# Substitutions in a minibinder against a Streptomyces anti-sigma factor antagonist

The target was an anti-sigma factor antagonist from Streptomyces.

Target sequence: MDTGRRRPGRKREDDVNDPHEGHARADEATPRNTRLSICPLTDRAGVEVAGEICLPTHEAWEQALERVAQRQHGAYYFELSALTFIDMAGATALAMTAQGLHGGQRFVLECPPPALRRLLELFWPDLSVIEVAAS

Starting minibinder sequence: PLPYFEAFRDPEGFRENRGPGIRELREYAARDPRLAAALNRIAERLRSLPPEEHERRRPDFVMAIEDVLAQ

Predicted starting complex, target first:
Amino acid sequence: MDTGRRRPGRKREDDVNDPHEGHARADEATPRNTRLSICPLTDRAGVEVAGEICLPTHEAWEQALERVAQRQHGAYYFELSALTFIDMAGATALAMTAQGLHGGQRFVLECPPPALRRLLELFWPDLSVIEVAAS
Amino acid sequence: PLPYFEAFRDPEGFRENRGPGIRELREYAARDPRLAAALNRIAERLRSLPPEEHERRRPDFVMAIEDVLAQ
Repeated sequence: MDTGRRRPGRKREDDVNDPHEGHARADEATPRNTRLSICPLTDRAGVEVAGEICLPTHEAWEQALERVAQRQHGAYYFELSALTFIDMAGATALAMTAQGLHGGQRFVLECPPPALRRLLELFWPDLSVIEVAAS
Repeated sequence: PLPYFEAFRDPEGFRENRGPGIRELREYAARDPRLAAALNRIAERLRSLPPEEHERRRPDFVMAIEDVLAQ
């Protein structure tokens, strides 16, 4: 039965694909806000994040973080070269998610914006489960 | 200096909701747990740093507070 398939053209709000299972196409968690795009990476466990993390996009950001925190062992990658803005609340959500990681889990940030880097250094200087990848 | 930055440096006033601005900050934070978490981290971090670090890092703290309040 095809009850688990996506409805064409109408069910965009219910696209809740996992980064690792969206093989046919990169799915966004929701198309409700194009100001933030979060797409699964194809070559490693992680996501590419593009756009702005700010009040209108905080819910989408938190949903992506919640899915990560529930399932991964080992490194989870955030490719951030297209992230153009992140506010204090967005950085706090990332850090608090990282603080809840279990042993063996860690976050690896690739190309984090300088603002995010400063917030992590200032407010979470000892949070070693977040690594910044060598550039 | 911003009055909110000085309010966060006074942990007794912050906990007791005293002083101008603190009540408004806590009322905004009560509406949105994301803002509350961010403000609490700012306050916690300031309390953990010696006063000379407050002055050295004032621009970063002011920016973070303003960022939360611009929501």

All structures and binding outcomes described here were computed rather than measured.

## The arginines of binder helix 3

The first candidate, R to W at position 41, was classified as strongly affinity-reducing in prediction relative to the starting design, the initial baseline. Binder R41 had hydrogen-bonded to the backbone of target F123 and packed against F123 and W124. With tryptophan, no reliable pose emerged, suggesting that a rigid ring could not replace a flexible hydrogen-bond donor.

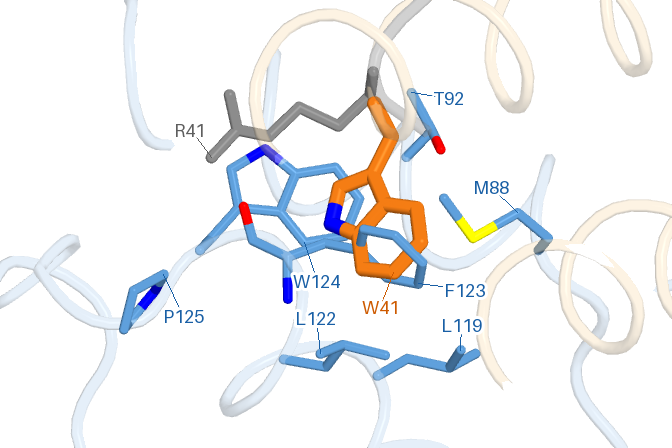
R to W at position 41, overlaid on the baseline pose near target F123 and W124, with the old side chain gray, the new one orange and target residues blue. The close-ups each come from a single predicted structure, whose polar contacts are dashed; the text counts only contacts that most of the models share.

The variant with R to M at position 45 was predicted to lose much of its affinity. Binder R45 had bonded to the backbone of target L122 and lain against L122, F123 and P125. Methionine offers a greasy chain but no donor, which may explain why the binder could not be placed with confidence.

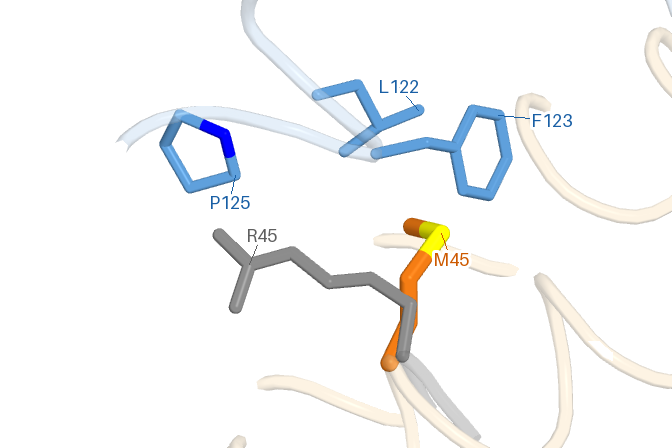
R to M at position 45, overlaid on the baseline pose near target L122, F123 and P125.

The expected effect on affinity of R to Q at position 45 with V to I at position 68 was severely detrimental. The pair altered both the donor to target L122 and a valine resting on target M88. Without a dependable model, the two contributions could not be separated.

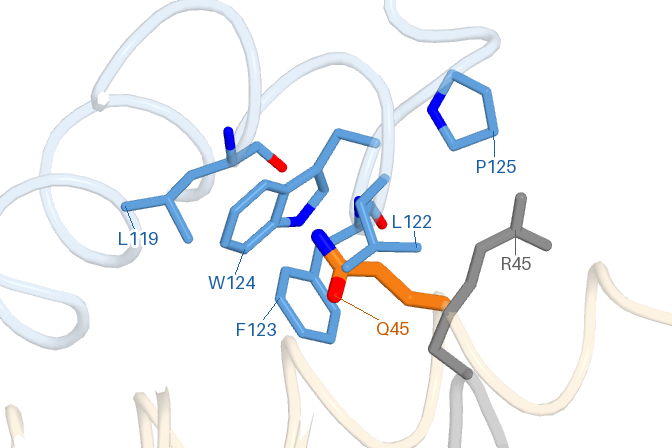
R to Q at position 45, overlaid on the baseline pose near target L122 and F123.

## The surface around target D87 and M88

With D to S at position 67, the complex was predicted to bind more tightly than the baseline. Binder D67 had held its negative charge close to target D87. Serine kept the contact with D87 and the hydrogen bond to the target M88 backbone, so relief of repulsion was the likely benefit. Binder M63 also gained contacts with target A115 and L119, while binder D60 moved from target L122 to R118. This candidate became the baseline.

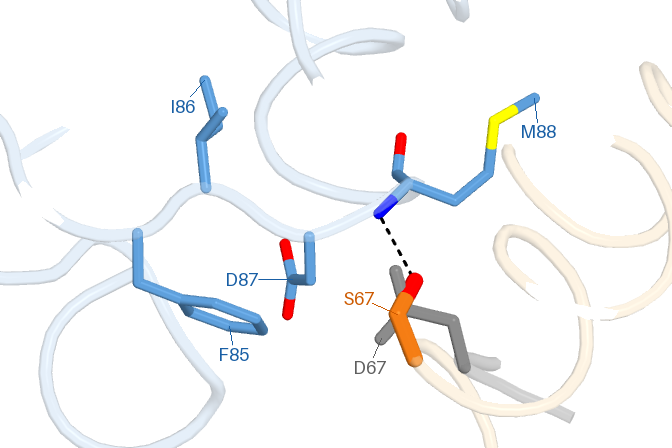
D to S at position 67, beside target D87 and M88.

The computed classification of A to Q at position 38 was affinity-reducing. Alanine had touched target M88 and A89, whereas glutamine kept only M88, and the pose shifted. Binder P59 gained a backbone hydrogen bond to target R118, but the losses included the bond from binder R41 to target F123 and the packing of binder I42 on target M88. The longer side chain probably displaced the helix.

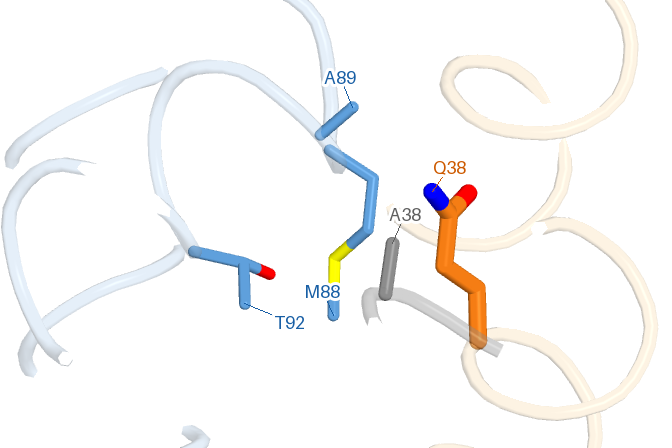
A to Q at position 38, beside target M88, A89 and T92.

The candidate carrying S to W at position 67 was expected to lose affinity heavily. Serine had sat against target D87 and bonded to the M88 backbone. Tryptophan gave no credible complex, plausibly because so close an approach left no room for an indole.

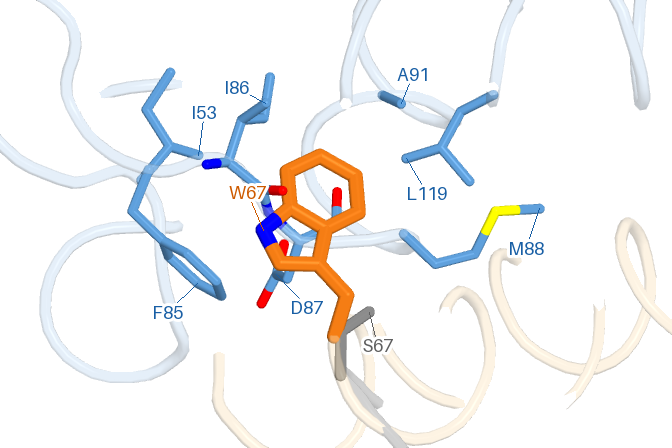
S to W at position 67, overlaid on the baseline pose near target D87 and M88.

For Y to W at position 28 with L to K at position 35, the predicted effect on affinity was detrimental. Both original residues had only grazed the target around L55, and neither replacement made a lasting contact. Binder A37 gained target M96, but binder A38, R41 and D60 lost target A89, M88 and R118, respectively. The contacts did not show which substitution was responsible.

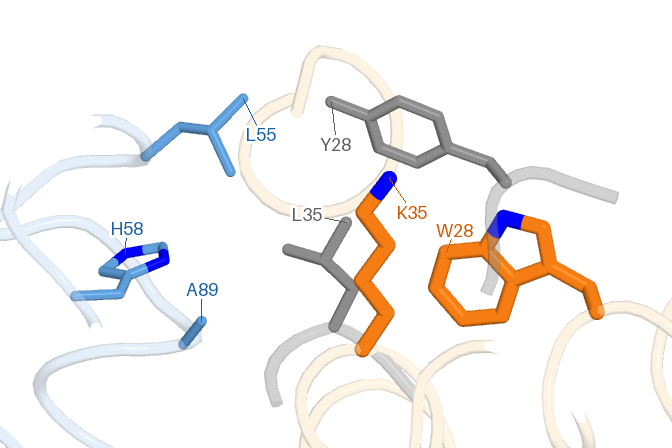
Y to W at position 28 and L to K at position 35, with target L55, H58 and A89.

## The patch at target L122 and F123

After substitution of F to W at position 61, the modelled complex bound far less tightly than the baseline. Binder F61 had packed against target L122 and F123. The variant's placement was uncertain, suggesting that this hydrophobic site could not accommodate the larger ring.

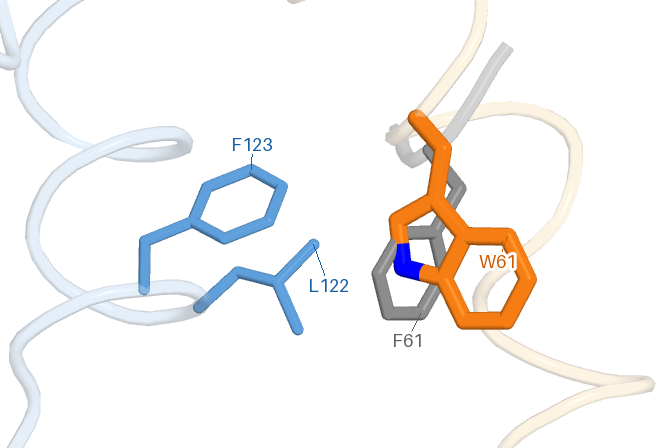
F to W at position 61, overlaid on the baseline pose near target L122 and F123.

Prediction classed R to I at position 41 with R to T at position 45 as strongly affinity-reducing. The arginines had bonded to the backbone at target F123 and L122, and no trustworthy pose remained without them. Short, branched side chains presumably could not reproduce those bonds.

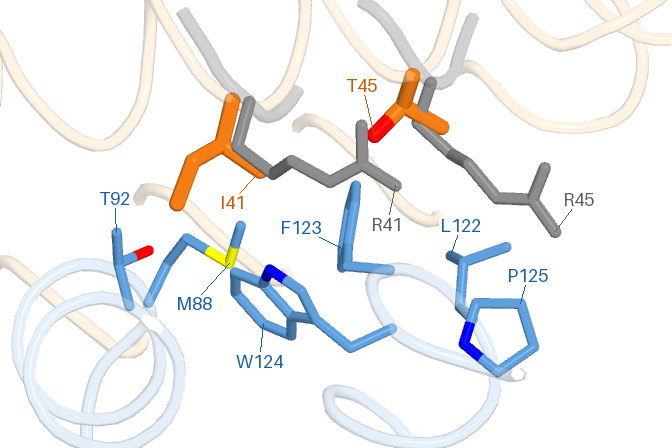
R to I at position 41 and R to T at position 45, overlaid on the baseline pose near target L122, F123 and W124.

The variant combining I to V at position 42 and R to E at position 57 was predicted to suffer a large loss of affinity. Binder I42 had bridged target M88 and F123, and binder R57 had leaned on target L122. Either reduced packing or the charge reversal could account for the lack of a well-defined complex.

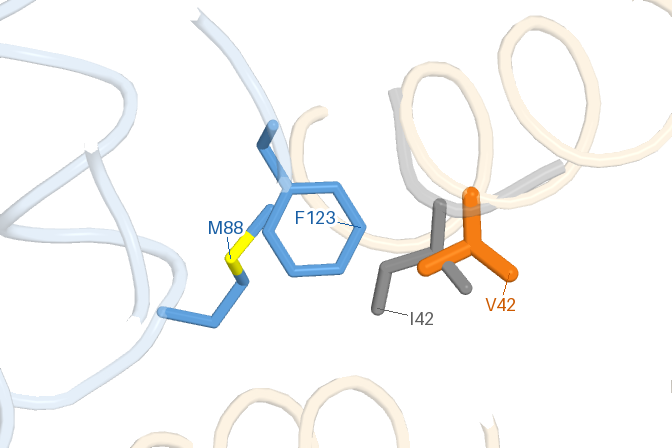
I to V at position 42, overlaid on the baseline pose near target M88 and F123.

## Binder helix 3 along target T92, M96 and W124

The computed effect on affinity of A to P at position 37 was beneficial. Alanine had scarcely reached target T92 and M96, whereas proline packed against M96. This nonpolar contact, perhaps helped by the ease with which proline fits near the start of a helix, apparently outweighed the losses. Binder R34 gave up target H58 and its salt bridge to E62, and binder A38 left target A89. P37 joined S67 in the baseline.

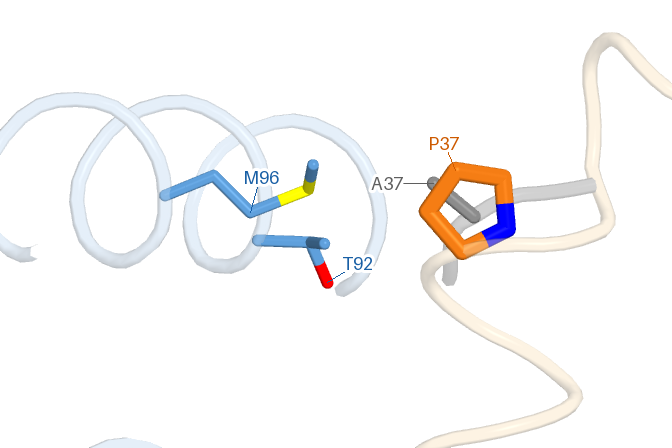
A to P at position 37, beside target T92 and M96.

With R to V at position 41 and S to W at position 67, the complex was expected to bind much less tightly. Both original residues had hydrogen-bonded to the target backbone, at F123 and M88, and the variant found no convincing pose. Tryptophan at 67 had already been damaging alone, so the valine's share was unknown.

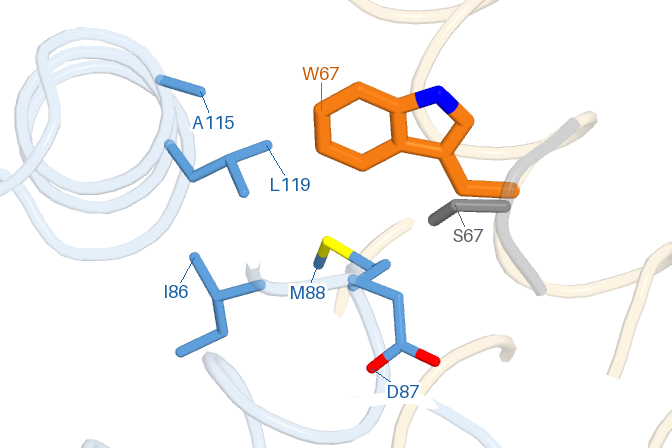
S to W at position 67, beside target D87 and M88.

The substitution R to K at position 41 was computed to be roughly affinity-neutral. Lysine preserved the bond to the target F123 backbone and the packing on F123 and W124, and also touched M88. Among other changes, binder R57 gained a salt bridge to target E121, while binder R45 lost target P125. A long, cationic donor seemed sufficient here, although the baseline retained arginine.

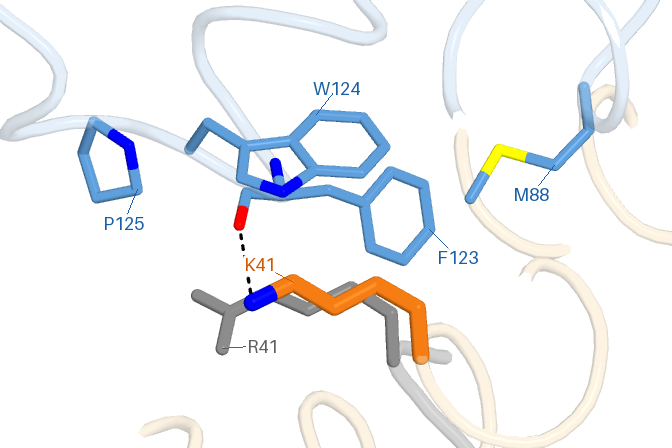
R to K at position 41, beside target M88, F123 and W124.

The candidate with A to S at position 38 and M to A at position 63 was predicted to gain affinity. Binder A38 had simply rested on target T92, whereas serine hydrogen-bonded to it and packed against M88. Shortening residue 63 removed its contact with target L119, and binder S67 and Q71 lost their packing on target D87 and L55, respectively. The new bond was a plausible cause of the gain, but neither substitution was tested alone. Both entered the baseline.

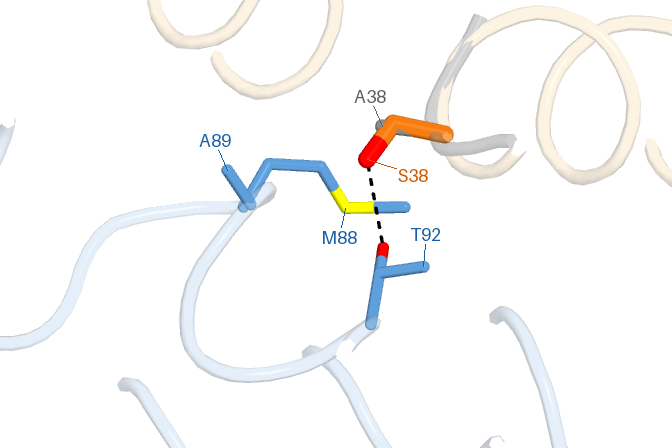
A to S at position 38, beside target M88, A89 and T92.

The modelled effect on affinity of R to L at position 41 with R to Y at position 57 was strongly detrimental. Leucine packed against target M88, F123 and W124 but lacked arginine's backbone bond, while tyrosine kept target L122 and added E121. The pose shifted, separating binder P37 from target M96 and breaking the bond from binder S38 to target T92. Packing alone appeared insufficient at 41, though the tyrosine may have contributed.

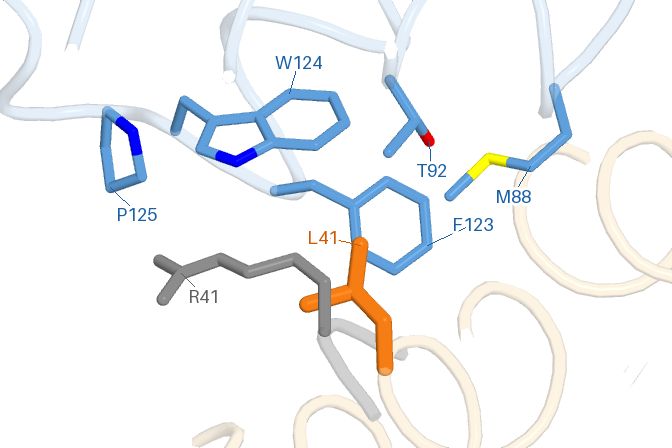
R to L at position 41, beside target M88, F123 and W124.

## Polar side chains facing target L122 and T92

The complex bearing D to K at position 60 was predicted to bind far less tightly than the baseline. Binder D60 had lain against target L122 and, in some earlier models, R118. Lysine left the pose unresolved, possibly through repulsion from that arginine.

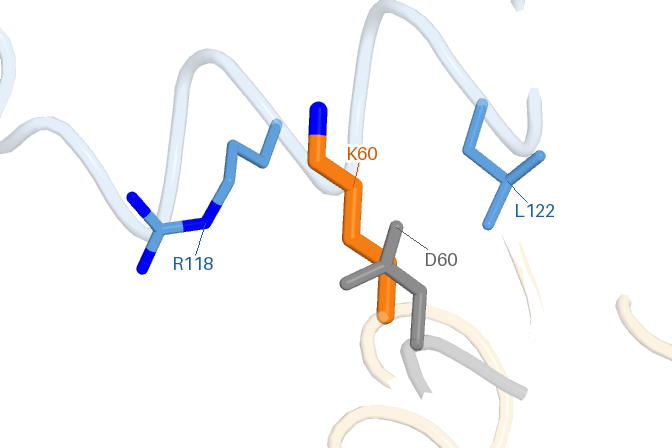
D to K at position 60, overlaid on the baseline pose near target R118 and L122.

On its own, R to Q at position 45 fell in the strongly affinity-reducing class of predictions. Arginine had bonded to the target L122 backbone and packed against F123 and P125. Glutamine can donate hydrogen bonds yet gave no reliable pose, implying that reach or positive charge also mattered.

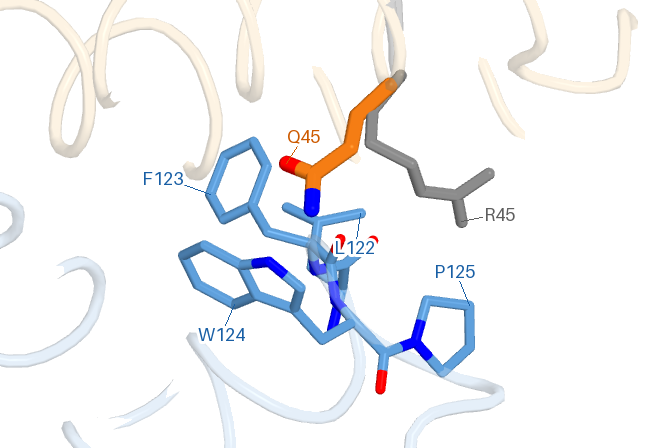
R to Q at position 45, overlaid on the baseline pose near target L122, F123 and P125.

The variant with S to E at position 38 and R to E at position 57 was expected to lose a great deal of affinity. Binder S38 had contacted target M88 and T92, and binder R57 target L122, but the new complex was too uncertain to interpret. Crowding at 38 would agree with the glutamine result there, although the charge reversal at 57 could equally have been responsible.

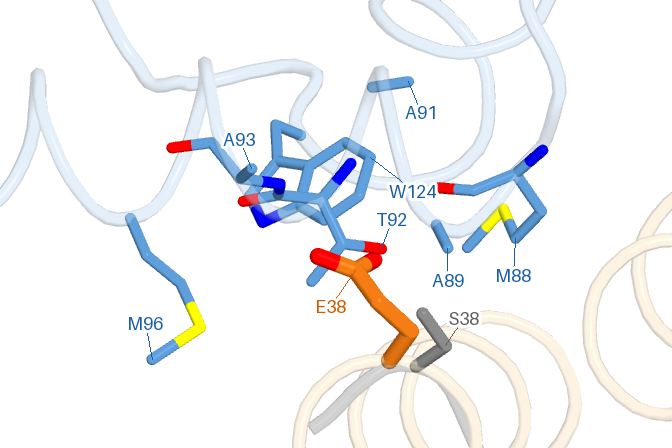
S to E at position 38, overlaid on the baseline pose near target M88 and T92.

## The interface as a whole

The best design carried A to P at position 37, A to S at position 38, M to A at position 63 and D to S at position 67. Its predicted binding was far better than that of the starting design, and its interface was modelled with confidence.

Final sequence: PLPYFEAFRDPEGFRENRGPGIRELREYAARDPRLAPSLNRIAERLRSLPPEEHERRRPDFVAAIESVLAQ

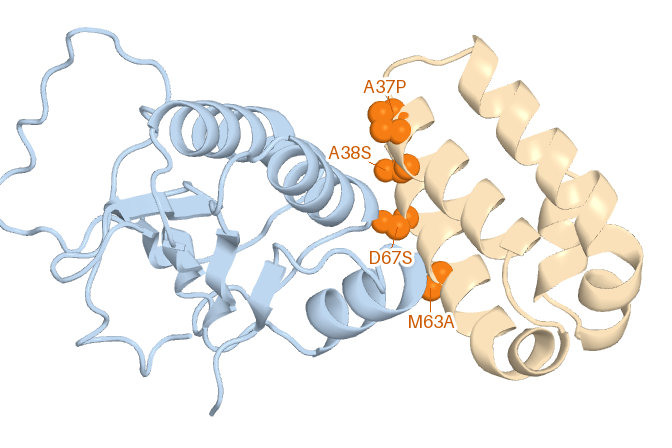
The final complex, with the target pale blue, the binder pale orange and side chains that differ from the start as orange spheres.

The predictions favored a binder that covered target M88, L122 and F123 with nonpolar side chains, here I42, F61, A64 and V68, and hydrogen-bonded to the backbone of the same target residues. Those bonds came from arginine or lysine at binder position 41, arginine at 45 and a small, neutral serine at 67. Proline was favored at 37, against target M96, as was serine at 38, against target T92, when paired with alanine at 63.

The predictions disfavored tryptophan at binder positions 41, 61 and 67, methionine or glutamine at 45, a long side chain at 38, lysine at 60 and a negative charge facing target D87. Every candidate that replaced binder R57 also fared poorly, but always alongside another substitution, so the case for keeping it remained tentative.